The target is the thioredoxin domain-containing protein from Mortierellaceae.
Target sequence: MVRDIKSLTEFQTLIASGRKIVVHFQKSLAEPCLRFVPKFEAFSQDHEGIEFVAVDIELLPEVARGAGIEAIPTVMAYDGKRVVHWHVGGGVDDLQYLIERFD
Starting binder, a minibinder of 78 residues and the first current lead: RERERRQRLVLAAARRRARRELREELARRGLSPGSPEAPELFAEMFRPVLERFTRIAEANPDVEFIPYDDDDDELFDQ

This is the structural model for those sequences.
């Protein structure tokens, strides 16, 4: 299940939890993001124990800027409050590689 | 033109990313942003970052690079 982040505070609290987190930085109406959303949702259902979230950078520009996002779609992996990997683009193979970095 | 604008956004993205990485590296070394090591470290970091973003841009024509305002970059210079 993919959780939609609604505020900077919500995002910061989640990252501070120290959980394994995968963030999809998106613009909700951008074509490449729209194509990626169902793939991201399906991937999230196969990887319990990882928190999958979405951030709309138009709604939450401060979150995108603070995370250092330069392009969309971008996926970032947080482990232990730190970014351990990121990828630009919407490939499922890139998602698999990204979560392997948690180890 | 749009190709030229995209190329400028890619360069700006690489510069911001490299500055962020430089800031993190200086902090790991206990060095201030004004330290004499900073320009050489930036040069070492910038080229690989630019190459990465250039490859991303070439491989993904539908990826949108974010046009951040240059004035907002002051938050990363602190």
């Amino acid at each position: 299940m993919v959780r939609d982040i609604k505020s900077l505070t919500e995002f910061q609290t989640l990252i501070a939890s120290g959980r394994k987190i995968v963030v999809h930085f998106q613009k909700s109406l951008a074509e490449p993001c729209l194509r990626f959303v169902p793939k991201f949702e399906a991937f999230s259902q196969d990887h319990e124990g990882i928190e999958f979230v979405a951030v709309d950078i138009e709604l939450l520009p401060e979150v995108a800027r603070g995370a250092g996002i330069e392009a969309i779609p971008t996926v970032m992996a947080y482990d232990g409050k730190r970014v351990v990997h990121w990828h630009v683009g919407g490939g499922v193979d890139d998602l698999q590689y990204l979560i392997e970095r948690f180890d | 033109r749009e190709r030229e604008r995209r190329q400028r956004l890619v360069l700006a993205a690489a510069r911001r990313r490299a500055r962020r990485e430089l800031r993190e590296e200086l902090a790991r070394r206990g060095l201030s942003p004004g330290s004499p090591e900073a320009p050489e470290l930036f040069a070492e970091m910038f080229r690989p970052v630019l190459e990465r973003f250039t490859r991303i841009a070439e491989a993904n024509p539908d990826v949108e690079f974010i046009p951040y305002d240059d004035d907002d970059d002051e938050l990363f210079d602190q």
Everything below is computed, not measured: the structures are models, and each change in binding reflects how a structure prediction model scores that variant's interface.

In comparison to the current lead, the mutant carrying Arg16 to Asn, Phe53 to Ser and Tyr68 to Leu shows a large predicted loss of affinity for the target. In the lead, Arg16 on helix 1 forms a salt bridge with the target's Glu70, and Phe53 on helix 2 rests against Glu70 and Trp86. Tyr68, in the loop after helix 2, covers Arg65, Ile69 and Glu70 and hydrogen-bonds to the backbone of Ile69. The model can't place the mutant reliably, so its new contacts are unknown. Losing a charge partner and two aromatic rings together probably hurts, but the shares can't be separated. The starting design remains the lead.

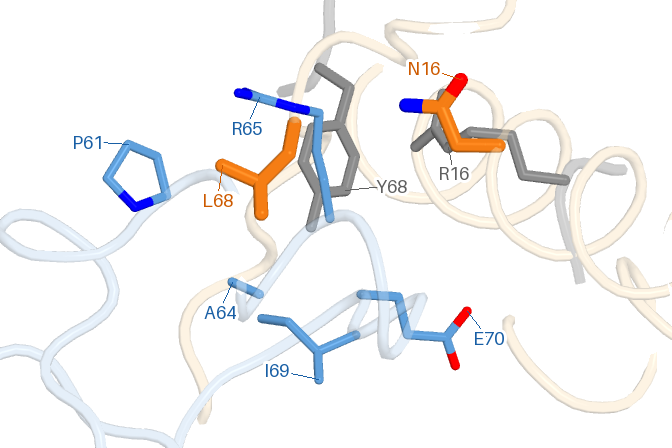
Close-up of Tyr68 to Leu and Arg16 to Asn, with the old side chains in gray, the new ones in orange and the target's residues, including Arg65, Ile69 and Glu70, in blue. Dashes in these pictures mark polar contacts in a single prediction; the description keeps to bonds found in a majority of the models.

Tagged Tyr68 to Asp, Asp69 to Phe and Asp73 to Ser, the binder now binds the target far less readily, according to the model. All three positions lie in the loop after helix 2. Before the change, Tyr68 makes the contacts just described, Asp69 only grazes the target's Arg65, and Asp73 forms a salt bridge with that same arginine. No trustworthy pose emerges for the mutant. A likely factor is that Asp68 offers neither the bulk nor the aromatic face of tyrosine. The lead is unchanged.

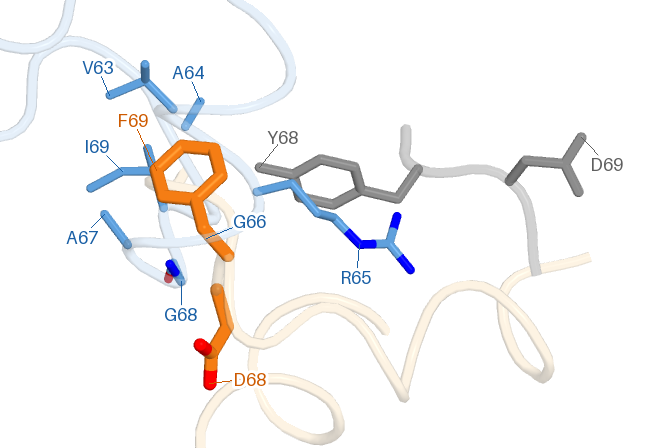
Close-up of Tyr68 to Asp and Asp69 to Phe, laid onto the earlier design's pose, near the target's Arg65, Gly66 and Ile69.

Arg52 to Phe, Phe65 to Ala and Asp73 to Glu in the binder, when compared with the current lead, produce much looser predicted binding. Arg52, on helix 2, lies against the target's Trp86; Phe65, in the loop, covers Ala71; Asp73 pairs with Arg65. The model gives no dependable position for the replacements. Alanine at 65 is much smaller than phenylalanine and may leave Ala71 poorly covered, whereas glutamate at 73 keeps the negative charge, so charge alone doesn't explain the result. The starting design still leads.

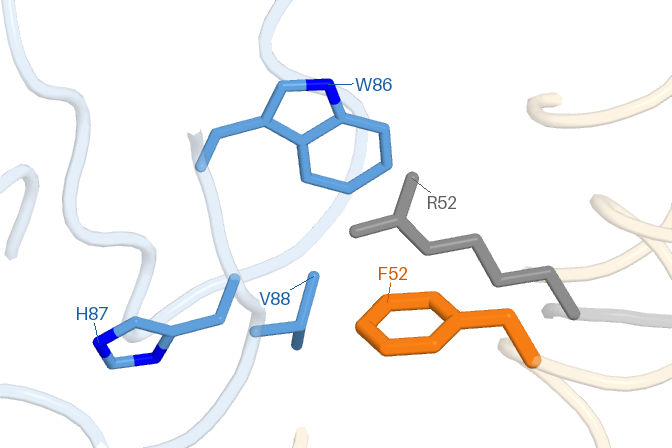
Close-up of Arg52 to Phe beside the target's Trp86, His87 and Val88.

With Arg17 to His, Glu64 to Ile and Tyr68 to Trp, the binder is predicted to bind the target more tightly. Arg17, on helix 1, had hydrogen-bonded to the backbone of the target's Gly68; His17 instead lies against Trp86. In the loop, Glu64 gives up a salt bridge with Lys27, while Ile64 settles on Pro32 and keeps the backbone pairing with Ile72. Trp68 reaches Pro61, Ala64 and Arg65 and still hydrogen-bonds to the backbone of Ile69. The wider nonpolar and aromatic contact plausibly outweighs the lost salt bridge, though no single substitution can claim the gain. This mutant becomes the current lead.

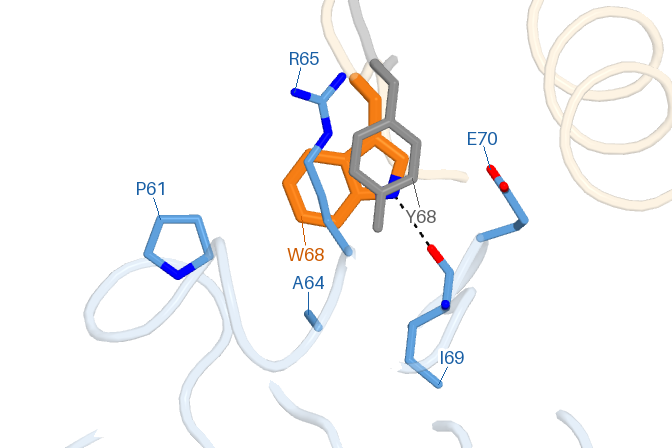
Close-up of Tyr68 to Trp, with the target's Pro61, Ala64, Arg65 and Ile69.

Arg52 to Phe and Ile66 to Ala in the binder are expected to lower affinity for the target. Phe52 still rests on the target's Trp86, as Arg52 did. In the loop, Ile66 had filled a nonpolar patch made by Ile57, Ile69 and Ala71, along with the edge of Glu70. Ala66 retains the backbone hydrogen bond with Glu70, but its side chain touches only that residue. The shorter side chain probably leaves the patch underfilled, although Phe52 may contribute to the loss as well. The current lead is kept.

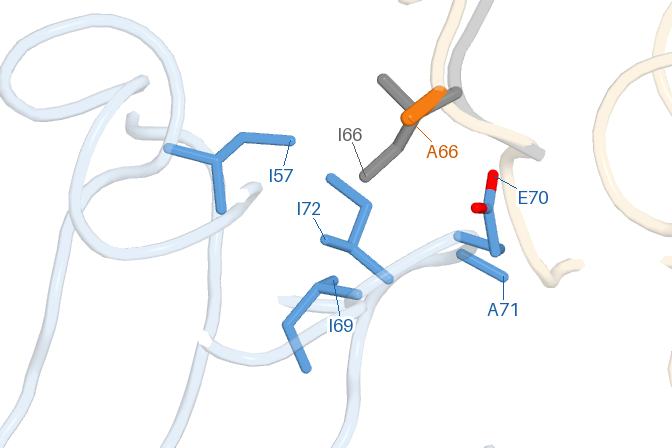
Close-up of Ile66 to Ala, with the target's Ile57, Ile69, Glu70 and Ala71.

Arg20 to His and Asn60 to Gln within the binding region of the binder are predicted to favor binding to the target. On helix 1, Arg20 contacts Gly68 and hydrogen-bonds to the backbone of Gly66; His20 keeps both contacts and adds Ala67. In the loop, Asn60 merely brushes Val88 and Gly89, while Gln60 hydrogen-bonds to the backbone of Val88. Gln60's longer side chain may explain that new bond. Elsewhere, His17 and Arg52 gain hydrogen bonds to the backbones of Gly68 and Trp86. The two substitutions arrive together, so the credit is shared, and this mutant is now the current lead.

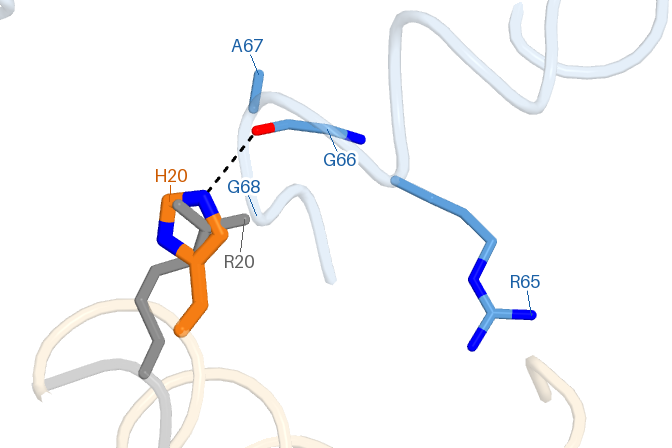
Close-up of Arg20 to His, near the target's Arg65, Gly66, Ala67 and Gly68.

In comparison to the current lead, the mutant carrying Ala13 to Asn and Arg52 to Ser shows a large predicted loss of affinity for the target. Asn13, on helix 1, still touches the target's Glu70 and even gains a hydrogen bond to its backbone. Ser52, on helix 2, is another matter: Arg52 had covered Trp86 and bonded to its backbone, and serine makes no lasting contact with the target. Serine is probably too short to replace that arginine, though the pair was tried only together. The lead stays in place.

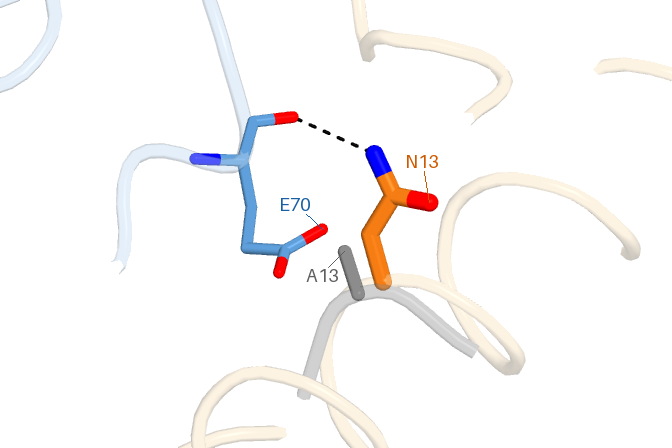
Close-up of Ala13 to Asn beside the target's Glu70.

Tagged Ala13 to Gly, His20 to Asn and Phe65 to Val, the binder now binds the target far less readily, by the model's estimate. Ala13 had touched the target's Glu70, His20 had covered Ala67 and Gly68 while bonding to the backbone of Gly66, and Phe65 had sat on Ala71. The mutant's pose is too uncertain to show what replaces these contacts. One plausible factor is the lost ring at both 20 and 65, but the trial doesn't isolate either. The lead does not change.

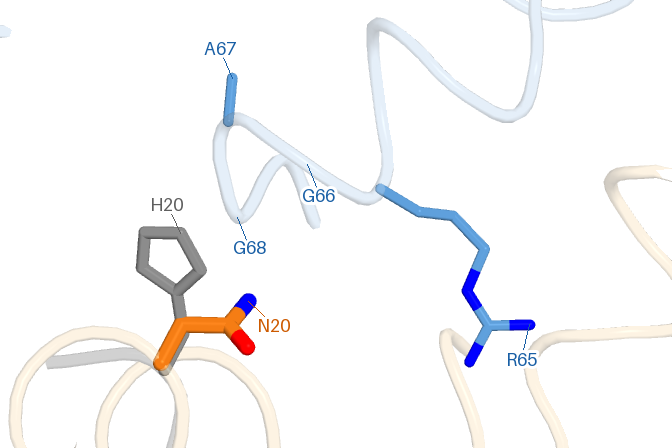
Close-up of His20 to Asn, laid onto the earlier design's pose, near the target's Gly66, Ala67 and Gly68.

Arg28 to Ala, Ile66 to Leu and Trp68 to Phe in the binder, when compared with the current lead, produce much looser predicted binding. Position 28, on helix 1, has no stable contact with the target before or after. Leu66 reproduces every listed contact of Ile66, including the backbone pairing with Glu70. Phe68, however, rests only on Glu70, having left Pro61, Ala64, Arg65 and the hydrogen bond to Ile69 behind. Phenylalanine is smaller than tryptophan and has no hydrogen-bonding group, which probably accounts for much of the change. The previous lead carries on.

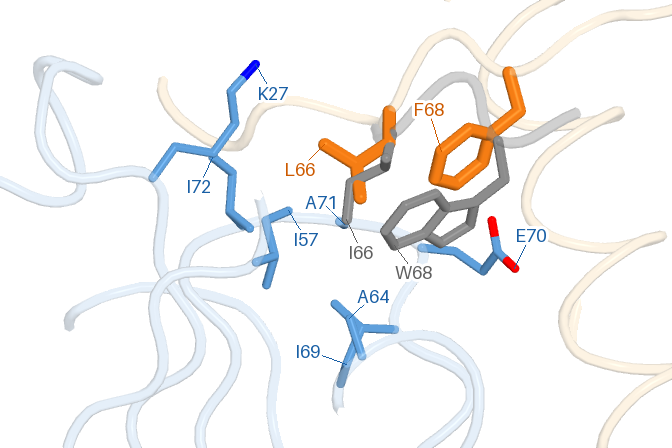
Close-up of Ile66 to Leu and Trp68 to Phe, with the target's Ile57, Ala64, Ile69 and Glu70.

With Ala13 to Asn, Ile56 to Val and Val63 to Ile, the binder is predicted to bind the target much less tightly. In the lead, Ala13 meets the target's Glu70, while Ile56 on helix 2 and Val63 in the loop both press on Val88. All three changes are modest in size, and two merely exchange one nonpolar side chain for another. The model nonetheless loses confidence in the pose, and the earlier contacts don't reveal why the drop is so large. The lead remains as it was.

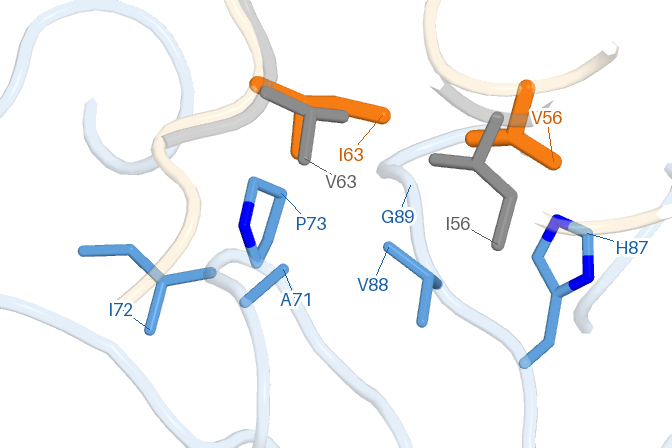
Close-up of Val63 to Ile and Ile56 to Val, around the target's Val88.

Phe53 to Ile, Asp62 to Ser and Asp71 to His in the binder are expected to lower affinity for the target by a wide margin. Phe53 had covered Glu70 and Trp86; Ile53 holds no steady contact. Asp62, in the loop, had a salt bridge with the target's Arg35; Ser62 only skims Arg35 and Pro32. Position 71 stays clear of the target throughout. His20 also loses its contacts with Gly66, Ala67 and Gly68. Serine carries no charge to pair with Arg35, a probable part of the loss alongside the missing phenylalanine. The lead is retained.

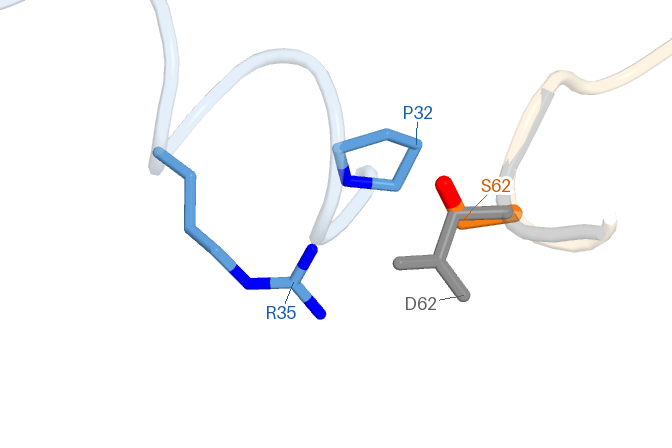
Close-up of Asp62 to Ser, with the target's Pro32 and Arg35.

Arg1 to Ser, Glu24 to Gln and Glu44 to Gly, all outside the binding region of the binder, are predicted to favor binding to the target. Residue 1 lies in the loop at the start of the chain, 24 on helix 1 and 44 on helix 2. None has a steady contact with the target, either before or after. The contacts therefore offer no explanation for the gain, and it can't be assigned to any one of the three. The mutant is carried forward as the current lead.

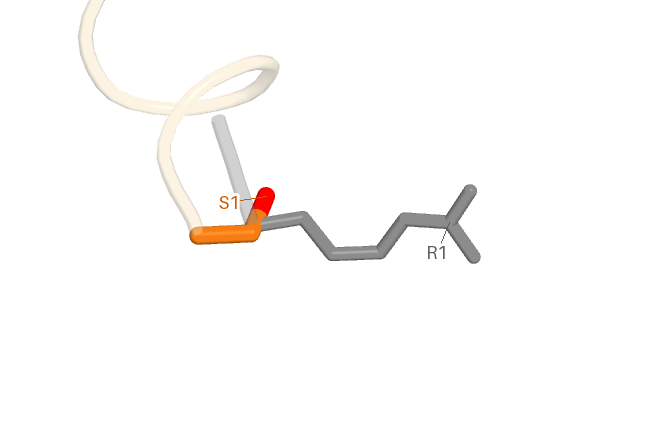
Close-up of Arg1 to Ser, where no target residue is near enough to be drawn.

In comparison to the current lead, the mutant carrying Arg52 to His, Val63 to Tyr and Asp70 to Ser shows a large predicted loss of affinity for the target. Oddly, several contacts grow. His52 touches Trp86 and Val88 and bonds to the backbone of Val88, and Tyr63 spreads over Pro32, Pro73, Val88 and Gly89. Position 70 remains free of the target. Against this, Gln60 loses its hydrogen bond to Val88, and Ile64 leaves Pro32. Tyr63's bulk may crowd out these neighbors. More contacts evidently need not mean a better prediction, and the lead holds.

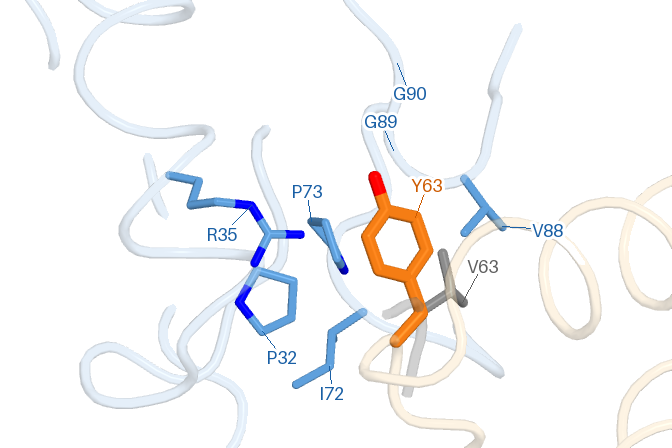
Close-up of Val63 to Tyr, with the target's Pro32, Pro73, Val88 and Gly89.

Tagged Arg52 to Lys and Phe53 to Asn, the binder now binds the target far less readily, the model suggests. These neighbors on helix 2 both meet the target's Trp86; Arg52 also bonds to its backbone, and Phe53 reaches Glu70. The mutant has no pose firm enough to interpret. Lysine preserves the positive charge at 52, so charge by itself evidently doesn't rescue the pair, and the polar, nonaromatic Asn53 is a likely contributor. The lead is not replaced.

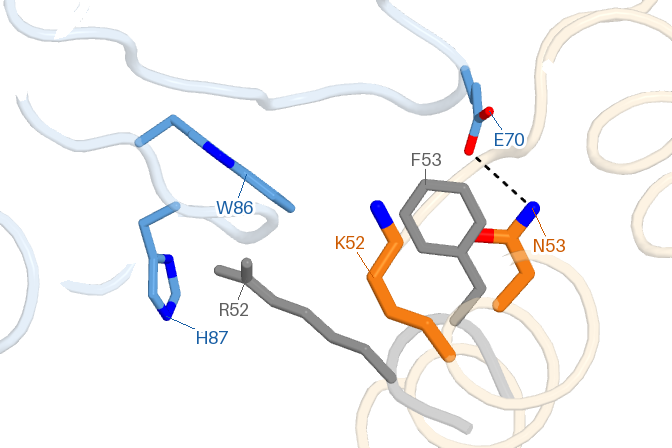
Close-up of Arg52 to Lys and Phe53 to Asn, near the target's Glu70 and Trp86.

Ala18 to Gly, Val49 to Thr and Glu74 to Gly in the binder, when compared with the current lead, produce roughly equivalent predicted binding. Position 18 is on helix 1, 49 on helix 2 and 74 in the loop. None of them holds a steady contact with the target in either version, which fits the lack of any clear change. The lead stays, and these substitutions are not carried forward.

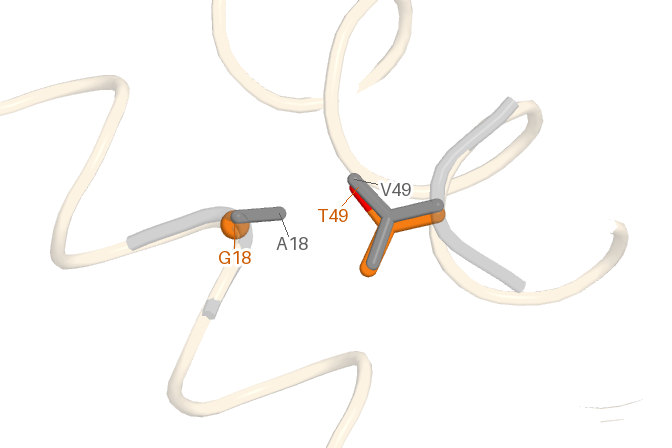
Close-up of Ala18 to Gly and Val49 to Thr, with no target residue near enough to be drawn.

With Arg16 to Asn, Ile56 to Val and Trp68 to Glu, the binder is predicted to bind the target much less tightly. Asn16 still hydrogen-bonds to the target's Glu70, but the salt bridge is gone. Val56 keeps its place on Val88. Glu68 only brushes Arg65 and Glu70, where Trp68 had covered Pro61, Ala64 and Arg65 and bonded to Ile69's backbone. A charged side chain is probably a poor substitute for a broad aromatic one here, although the loss at Arg16 may matter too. The lead survives intact.

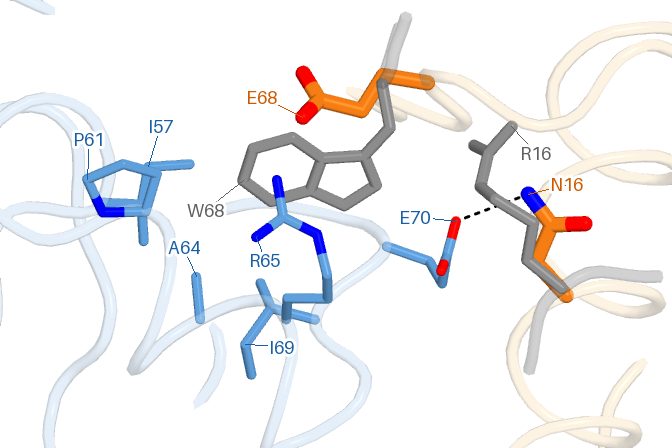
Close-up of Trp68 to Glu and Arg16 to Asn, with the target's Pro61, Ala64, Arg65 and Glu70.

Arg52 to Ala, Ile66 to Thr and Trp68 to Ala in the binder are expected to lower affinity for the target severely. Three interface positions change at once: Arg52 on Trp86, Ile66 in the patch around Ile57, Ile69 and Ala71, and Trp68 over Pro61, Ala64 and Arg65. The model can't settle on a pose. The most likely reason is loss of bulk, since alanine is far smaller than either arginine or tryptophan. The lead goes on unaltered.

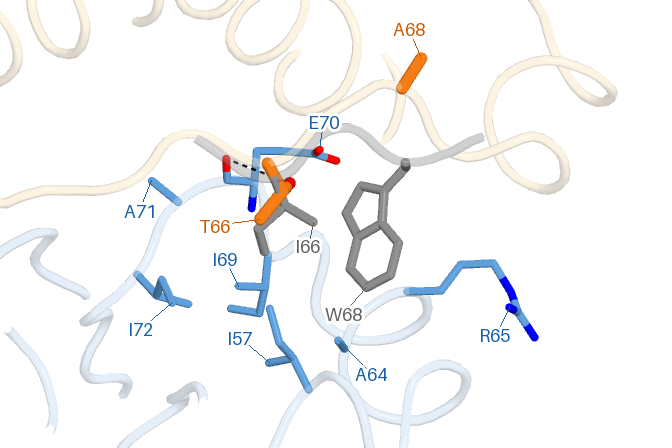
Close-up of Ile66 to Thr and Trp68 to Ala, with the target's Ile57, Ala64, Arg65 and Ile69.

Arg16 to Val, His17 to Asn and Ile64 to Thr within the binding region of the binder are predicted to disfavor binding to the target strongly. Arg16 had its salt bridge with Glu70; His17 touched Trp86 and bonded to the backbone of Gly68; Ile64 sat on Pro32 and Ile72. Where the new side chains end up is unclear from the model. Val16 can't pair with an acidic residue, which probably costs something, but the other two changes may cost as much. The same lead continues.

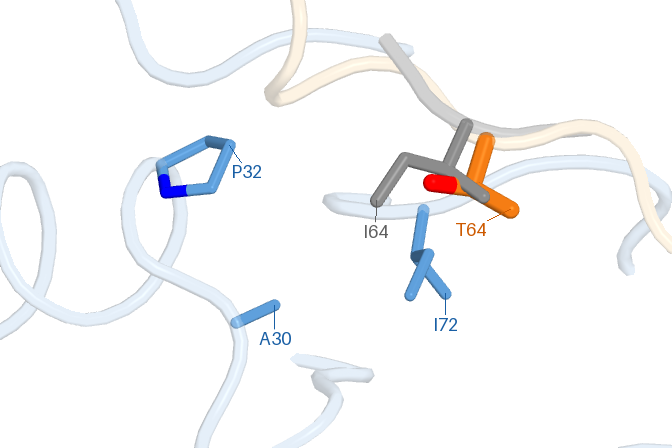
Close-up of Ile64 to Thr, with the target's Ala30, Pro32 and Ile72.

In comparison to the current lead, the mutant carrying Ser1 to Arg and His20 to Arg shows a predicted loss of affinity for the target. Position 1 again makes no steady contact. Arg20 touches Ala67 and Gly68 as His20 does, and adds a hydrogen bond to the backbone of Gly66. Meanwhile His17 loses its hydrogen bond to Gly68. That lost bond may offset the new one, but the contacts alone don't settle the matter, and Ser1 to Arg may play a part. The lead is not displaced.

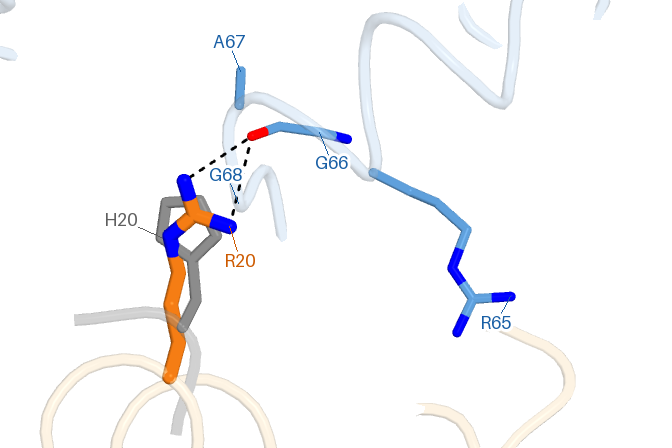
Close-up of His20 to Arg, with the target's Arg65, Gly66, Ala67 and Gly68.

The overall best is therefore the mutant that introduced Ser1, Gln24 and Gly44 on top of His17, His20, Gln60, Ile64 and Trp68. Its predicted binding is far better than the starting design's, and the model places its interface with confidence.
Best binder: SERERRQRLVLAAARRHARHELRQELARRGLSPGSPEAPELFAGMFRPVLERFTRIAEAQPDVIFIPWDDDDDELFDQ

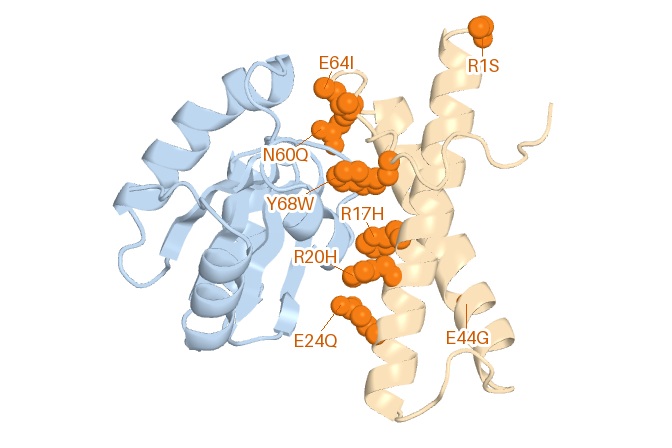
The whole complex of the best binder, in pale orange, with the target in pale blue and the side chains that differ from the starting design shown as orange spheres.

For this target, the predictions favor a binder that brings large, well-matched side chains to a few places. Around the target's Trp86, they favor phenylalanine at 53 and arginine at 52; every replacement tried at either position came with a loss, though always in company. Histidine at 17 also suits this area. Next to Glu70, they favor arginine at 16, whose positive charge has an acidic partner.

In the loop after helix 2, tryptophan at 68 looks the most valuable: it arrived with a gain, and every mutant that replaced it with something smaller or charged fared far worse. Isoleucine at 66 suits the nonpolar patch of Ile57, Ile69 and Ala71, with alanine and threonine both appearing in weaker mutants. Leucine there keeps the contacts, so its verdict is open. Phenylalanine at 65 over Ala71, isoleucine at 64 on Pro32, and isoleucine at 56 and valine at 63 against Val88 are best left alone, as is aspartate at 62 opposite Arg35. Histidine at 20 and glutamine at 60 came in with a gain, but their separate worth is unproven.

What the predictions advise against is trimming these side chains, putting an acidic group at 68, or removing the charges at 16 and 62. They also warn against judging a substitution by its number of contacts, since tyrosine at 63 came with new contacts and a much weaker prediction. Positions away from the target are more forgiving, but not always silent: one set of changes there helped for reasons the contacts don't show.